Client: My target is subunit IIA of an Enterococcus PTS lactose/cellobiose transporter, part of a bacterial sugar uptake system. The site is a mostly helical face that includes the N-terminus.

Target sequence: MNQEQLEAVMGLIIHSGNAKSDAMEAISAAKNSDFKQAKERMKSAEAAIVEAHHAQTTMLTNEAQGIAAEITLLTIHSQDHLMTAIAFCDLAKEIIAIHQRIE

Starting nanobody: QVKLQQSGGGLVQPGGSLRLSCAASESISSFDLMGWYRQAPGNQRELVATILRAGLTGYADSVKGRFTISRDNAKNTVYLQMNNLEPGDTAVYYCNLVKNPYGGRAKYYWGQGTQVTVSS

Structure prediction before any mutation:
Amino acid sequence: MNQEQLEAVMGLIIHSGNAKSDAMEAISAAKNSDFKQAKERMKSAEAAIVEAHHAQTTMLTNEAQGIAAEITLLTIHSQDHLMTAIAFCDLAKEIIAIHQRIE
Amino acid sequence: QVKLQQSGGGLVQPGGSLRLSCAASESISSFDLMGWYRQAPGNQRELVATILRAGLTGYADSVKGRFTISRDNAKNTVYLQMNNLEPGDTAVYYCNLVKNPYGGRAKYYWGQGTQVTVSS
């Protein structure tokens, strides 16, 4: 991979991991009835998803321009991180809402 | 605190080989990403090779086929085998380990750096 492609793959994995971690902190805060902190952590999780999307958009733009990225298990794995992070964040919002309701 | 201790650099002739080691003070199986960066004078630090927790690897085009990243979970050590070295490989090499702890942002841990010099 060239440097831009390799860094995009790393960014997908790292930023997706940050989103999951922030969402877990939001759930933990909600379990302790700290819904202000839960909201702030979800904001951070969403910002991390935006950063991961930037890396994906770069890869998509290059592909549309005919600059073929090597498709490997590594590149596929990076997409799995993003998709699971998005699903995790969506579910975390529902878990937080449940905790707010049962107070 | 995670500490990273690097070893294995030095002076080598073109076409030679070196093996870099990066020993961690805790289990490397807990890290999401492990990698090697290099920095030549006047240049930005560049990613050379990476290995993921799942064992998938990635290489910069400039080193692909010549360098191999590996790890030994039992020894908590990440390796970079560098073969067929060229003068353009002369740099300080840094190991980097990255993990996302539960409830936190990614933590980045850097080794102290190891000089590799390829010269006749």

How should I read the swaps?

Consultant: Every structure and binding effect here is a computational prediction, not a measurement. Each candidate is compared with the reference, the best design so far. Numbering runs sequentially along each chain, without an antibody scheme.

Client: Would the binder bind better or worse after G58L, R105Q and A106W together?

Consultant: Far worse, by prediction, with no reliable bound arrangement. In the reference, CDR2's G58 grazes target L6 and L74. In CDR3, R105 forms a salt bridge with target D22, and A106's backbone hydrogen-bonds to target N18. Added bulk or lost charge could be responsible.

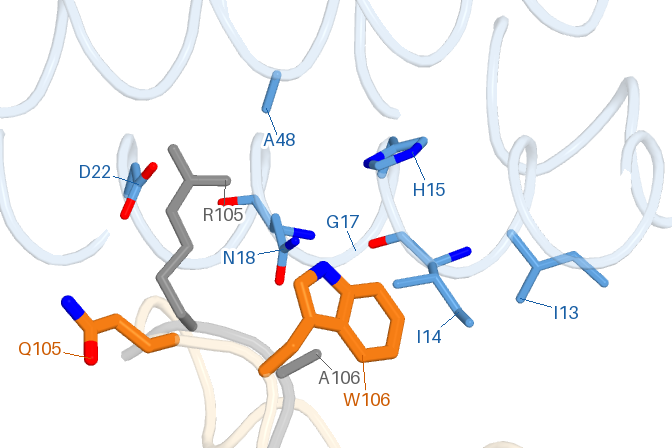
A106W and R105Q, old side chains gray and new ones orange, with target residues including I14, N18 and D22 in blue. These views use one predicted model apiece and draw its polar contacts as dashes; some don't hold up in repeat predictions, and the text doesn't count them.

Client: Does the variant with only R105L still hold onto the target as well as before?

Consultant: No, it is predicted to hold on far less well, with no convincing placement. Arginine lies against target N18 while pairing with D22. Leucine is shorter and uncharged, so losing that pairing probably matters.

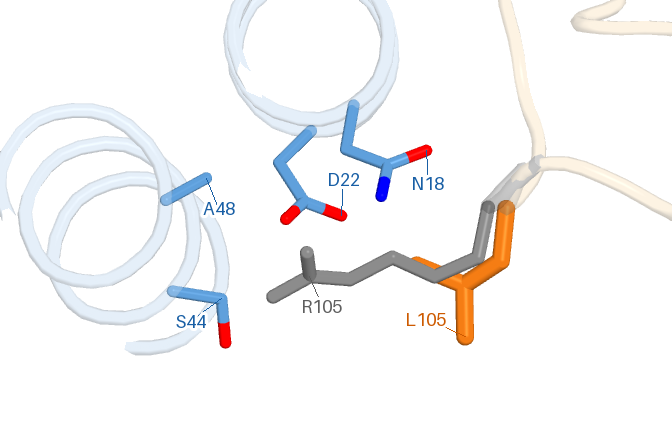
R105L beside target N18, D22, S44 and A48.

Client: Describe the binding consequence of L56N.

Consultant: Decline, predicted to be large. L56 in CDR2 rests against target L73, L74 and H77, and the variant has no dependable fit. Polar asparagine seems ill suited to this greasy patch.

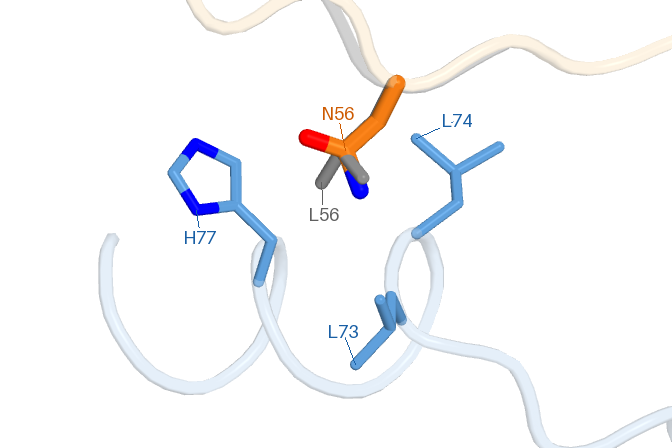
L56N beside target L73, L74 and H77.

Client: Does Y102L favour binding or disfavour it?

Consultant: Neither, the prediction suggests, so the reference stays. CDR3's tyrosine leans on target M24, which leucine hardly reaches, and binder D61 comes near the similarly charged target E70. The M24 contact appears dispensable.

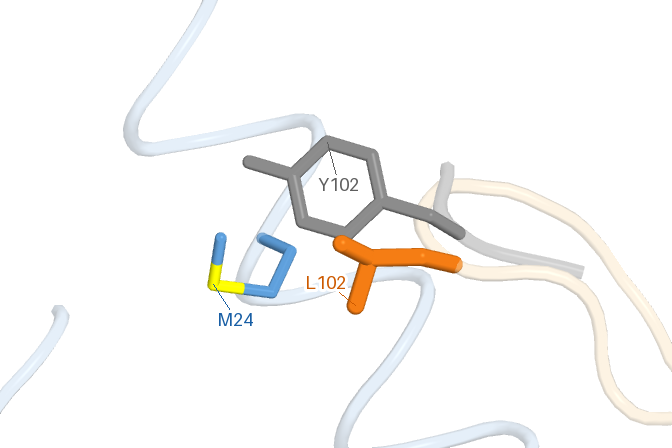
Y102L next to target M24.

Client: Would the binder bind better or worse after A54V?

Consultant: Better, as modelled. Alanine at this CDR2 position makes no lasting contact, whereas valine reaches target H77. Its extra methyl groups probably extend the packing that binder L52 and L56 provide there. This candidate becomes the reference.

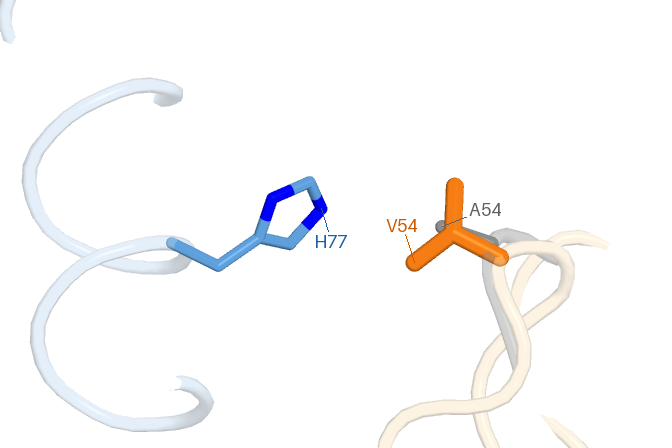
A54V next to target H77.

Client: Does the R105N variant hold on as well as that reference?

Consultant: No, its predicted hold is far weaker, and its placement is uncertain. Asparagine can form hydrogen bonds, but presumably lacks the reach and charge to replace the salt bridge with target D22.

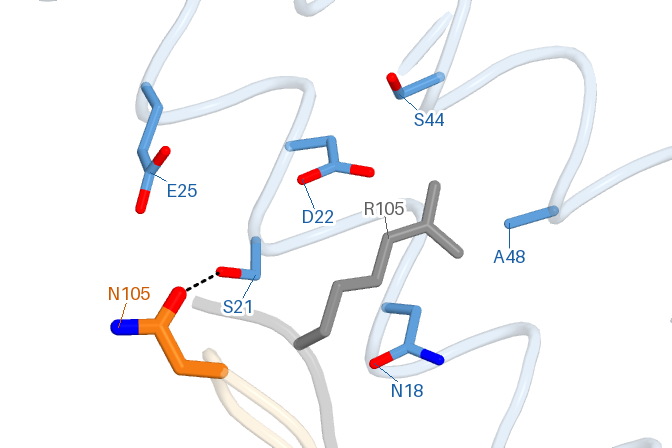
R105N with target residues including N18, D22 and E25.

Client: What does L56N do now that V54 is present?

Consultant: Decline, again large in the prediction. No trustworthy complex emerges, so valine apparently cannot make up for leucine's packing against target L73, L74 and H77.

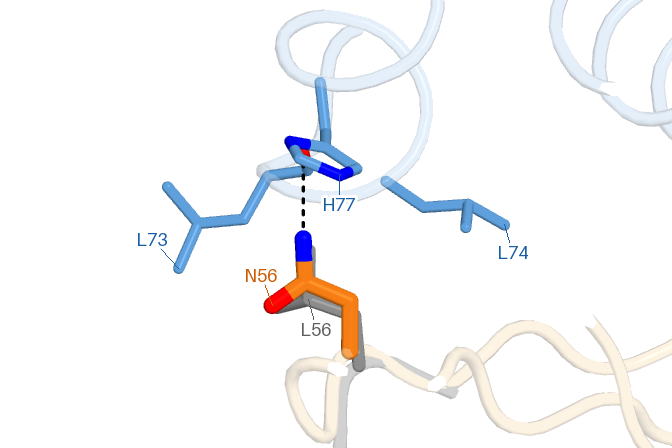
L56N with target L73, L74 and H77.

Client: Does A106T favour binding or disfavour it?

Consultant: Neither, as computed. The backbone hydrogen bond to target N18 survives, and threonine adds another to the same residue. The new bond may only repay the cost of taking polar groups out of water. Alanine stays.

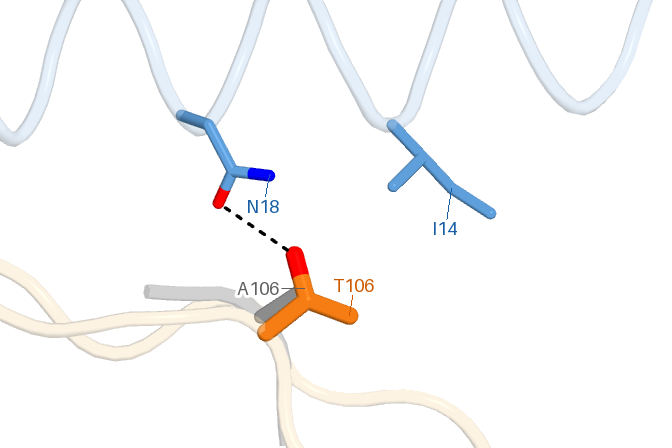
A106T near target I14 and N18.

Client: Would binding be better or worse after T50H?

Consultant: Worse, the model suggests. T50 in CDR2 sits against target M10, while histidine meets V9 instead. The larger, polar ring may fit poorly beside the methionine.

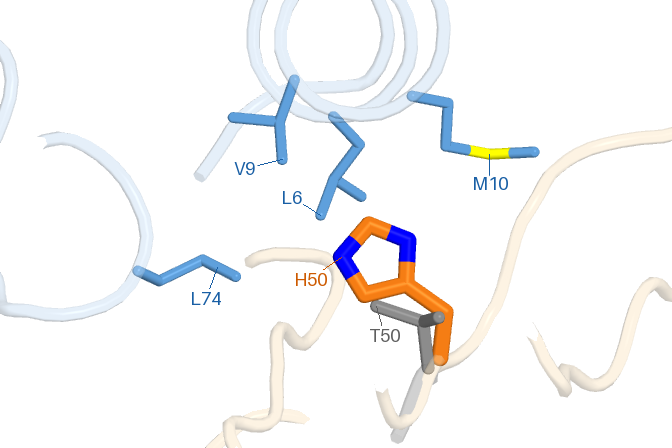
T50H among target L6, V9, M10 and L74.

Client: Does the N100D variant still hold on as well?

Consultant: No, it is expected to hold on less well. This CDR3 residue stays against target G17, but its hydrogen bond moves from target N18 to S21. Binder Y59 also loses its backbone bond to target M1. A negative charge here may shift how the nanobody sits.

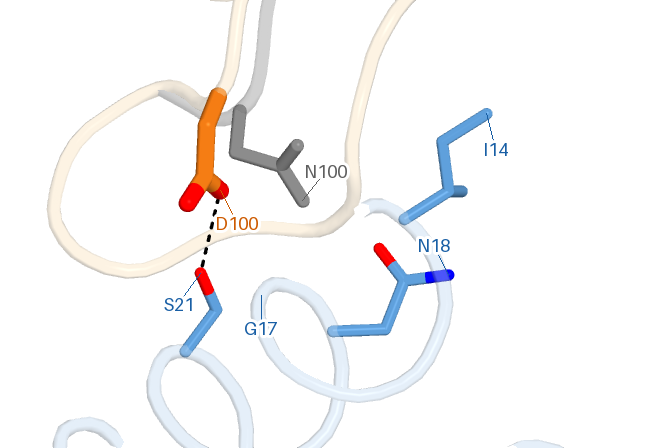
N100D near target I14, G17, N18 and S21.

Client: Give me a verdict on the binding consequence of Y59F.

Consultant: None, by prediction. This CDR2 position bonds to target M1 backbone to backbone, which phenylalanine does too. The hydroxyl seems unnecessary, but the reference keeps tyrosine.

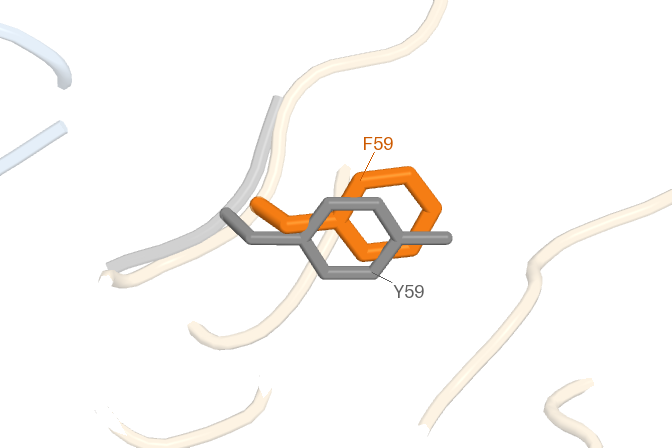
Y59F, with no target residue near enough to draw.

Client: Do L33F, V98A and N100Y together favour binding or disfavour it?

Consultant: They strongly disfavour it in the model, leaving no credible bound position. In the reference, CDR1's L33 nestles against target M10, I13 and I14, CDR3's V98 brushes I14, and N100 meets target G17 and N18. Two aromatic rings might crowd that helix, but no single swap can be blamed.

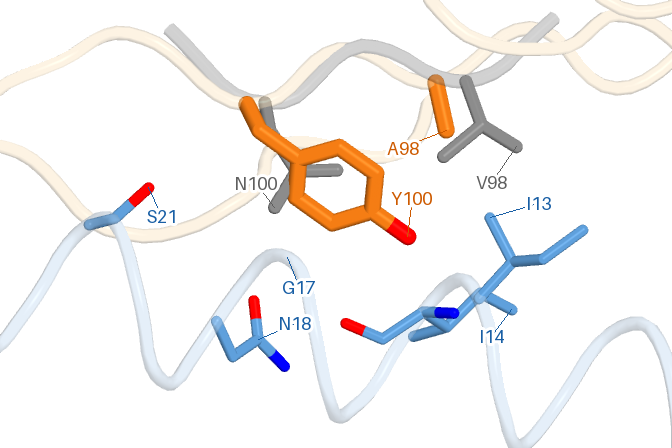
N100Y and V98A with target residues including I14, G17 and N18.

Client: Would the current reference bind better or worse after R105L?

Consultant: Worse, according to the prediction. On this V54 background, leucine only skims target N18, and the salt bridge with D22 is gone. That again points to a need for arginine's charge and length.

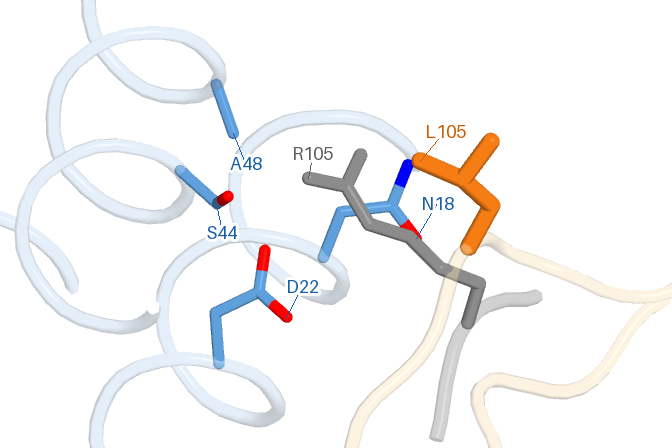
R105L with target N18, D22, S44 and A48.

Client: Does the G58F variant keep its hold on the target?

Consultant: No, its computed hold is far poorer, with no well-defined complex. Glycine lies just within reach of target L6 and L74, so there is probably no room for a ring. That fits the earlier candidate containing G58L, although other swaps accompanied it.

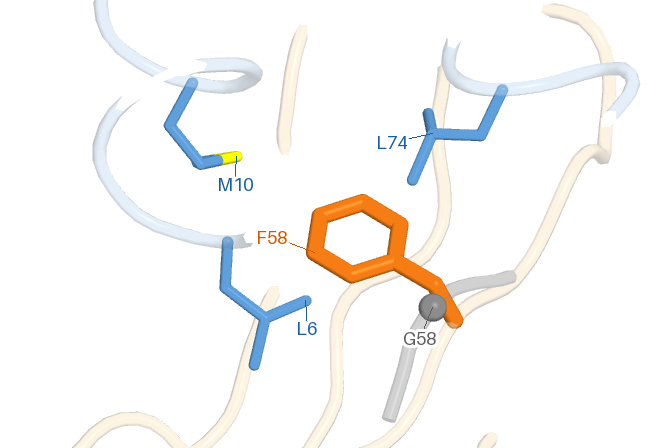
G58F near target L6, M10 and L74.

Client: Sum up the effect of N100L.

Consultant: Improvement, as predicted. Leucine gives up the contacts with target G17 and N18 to lie against I14, while binder G104 gains a backbone hydrogen bond to target E25. A moderately sized nonpolar group seems to suit this spot better than asparagine or aspartate. N100L joins A54V in the reference.

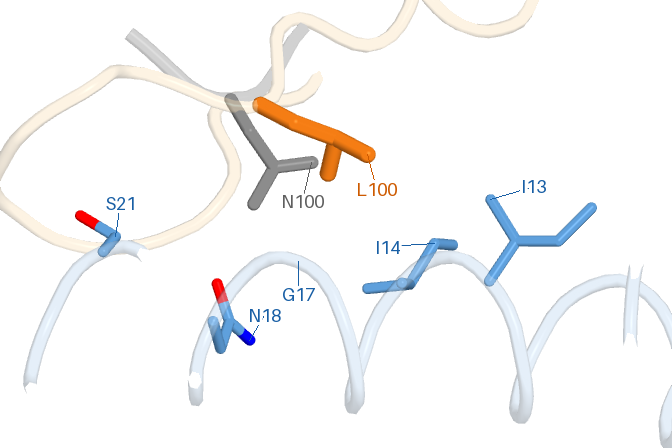
N100L with target residues including I14, G17 and N18.

Client: Does L33Q favour binding or disfavour it?

Consultant: It disfavours predicted binding. Glutamine still touches target M10 and I14 but loses I13. Its amide is probably a poor match for these nonpolar side chains.

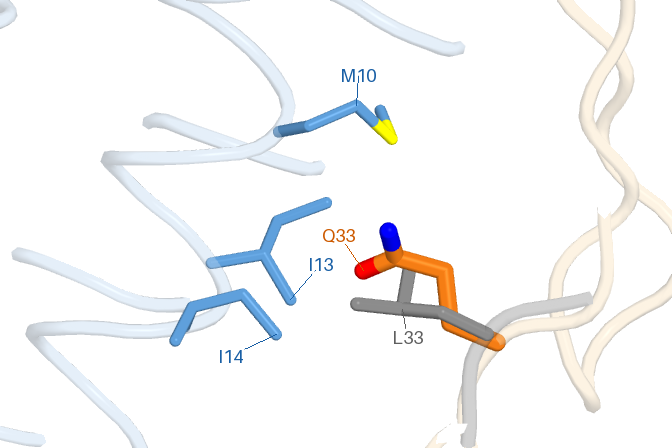
L33Q beside target M10, I13 and I14.

Client: Would the binder bind better or worse after L33I, K99L and Y102P?

Consultant: Better, in the prediction, and all three enter the reference. I33 keeps the contacts with target M10, I13 and I14, and CDR3 position 99 has no persistent contact before or after. Y102 only grazes target S21 and M24, whereas P102 hydrogen-bonds to S21 through its backbone. Framework E46 also gains contact with target Q3. Proline may steady the loop, but the credit cannot be divided.

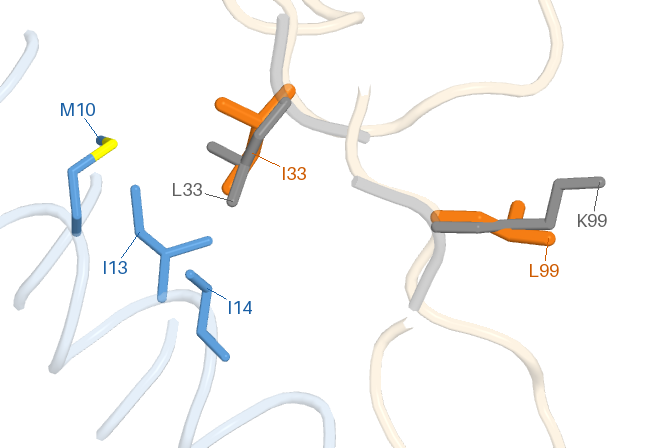
L33I and K99L with target M10, I13 and I14.

Client: With I33L, V54A and P102F, does it still hold on as well?

Consultant: No, the modelled hold is weaker, so the reference stays. L33 keeps the same partners, but A54 loses target H77, and F102 trades the bond to target S21 for glancing contact with S21 and M24. Losing valine plausibly contributes, given its earlier gain alone, though proline's share remains unclear.

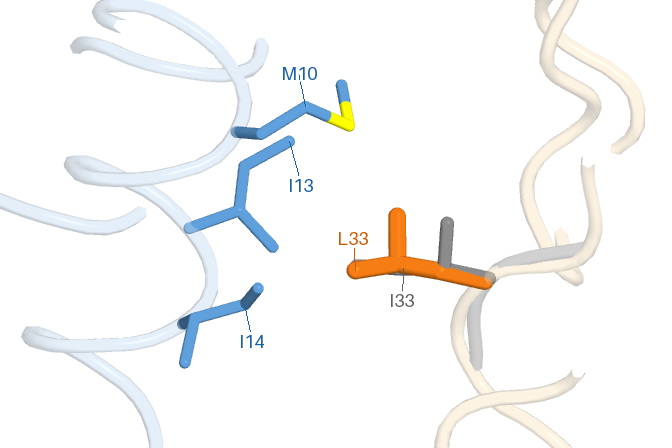
I33L beside target M10, I13 and I14.

Client: Which design is best overall?

Consultant: The one carrying L33I, A54V, K99L, N100L and Y102P. It is predicted to bind far better than the start, with a confidently modelled interface.

Final sequence: QVKLQQSGGGLVQPGGSLRLSCAASESISSFDIMGWYRQAPGNQRELVATILRVGLTGYADSVKGRFTISRDNAKNTVYLQMNNLEPGDTAVYYCNLVLLPPGGRAKYYWGQGTQVTVSS

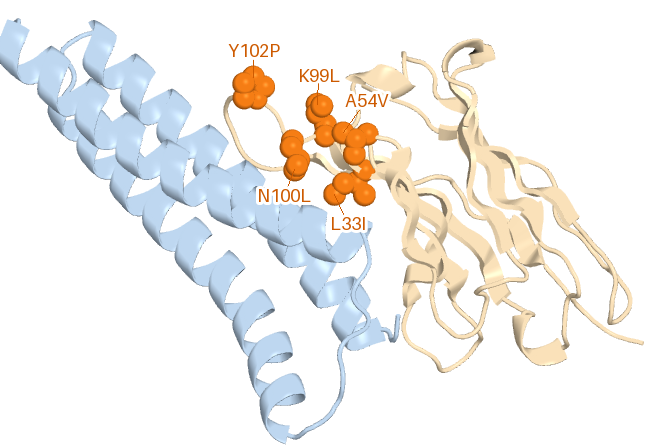
The whole final complex, with the target pale blue, the binder pale orange and side chains that differ from the start as orange spheres.

Client: So what does this target want from a binder?

Consultant: The predictions favour aliphatic side chains on two patches. Isoleucine or leucine at binder position 33 covers target M10, I13 and I14, with binder L100 and Y108 also against I14. Binder L52, V54 and L56 together cover target L73, L74 and H77.

They also favour arginine at 105, paired with target D22, and a CDR3 backbone that bonds to target N18, S21 and E25. Near the target's N-terminus, binder L47, Y59 and D61 supply backbone bonds, while binder K64 pairs with target E70, though of these four only 59 is varied.

Modest swaps such as Y59F and A106T look neutral, as does Y102L. The predictions argue against replacing R105, putting polar amides at 33 or 56, placing aspartate at 100 or histidine at 50, and adding bulk at G58.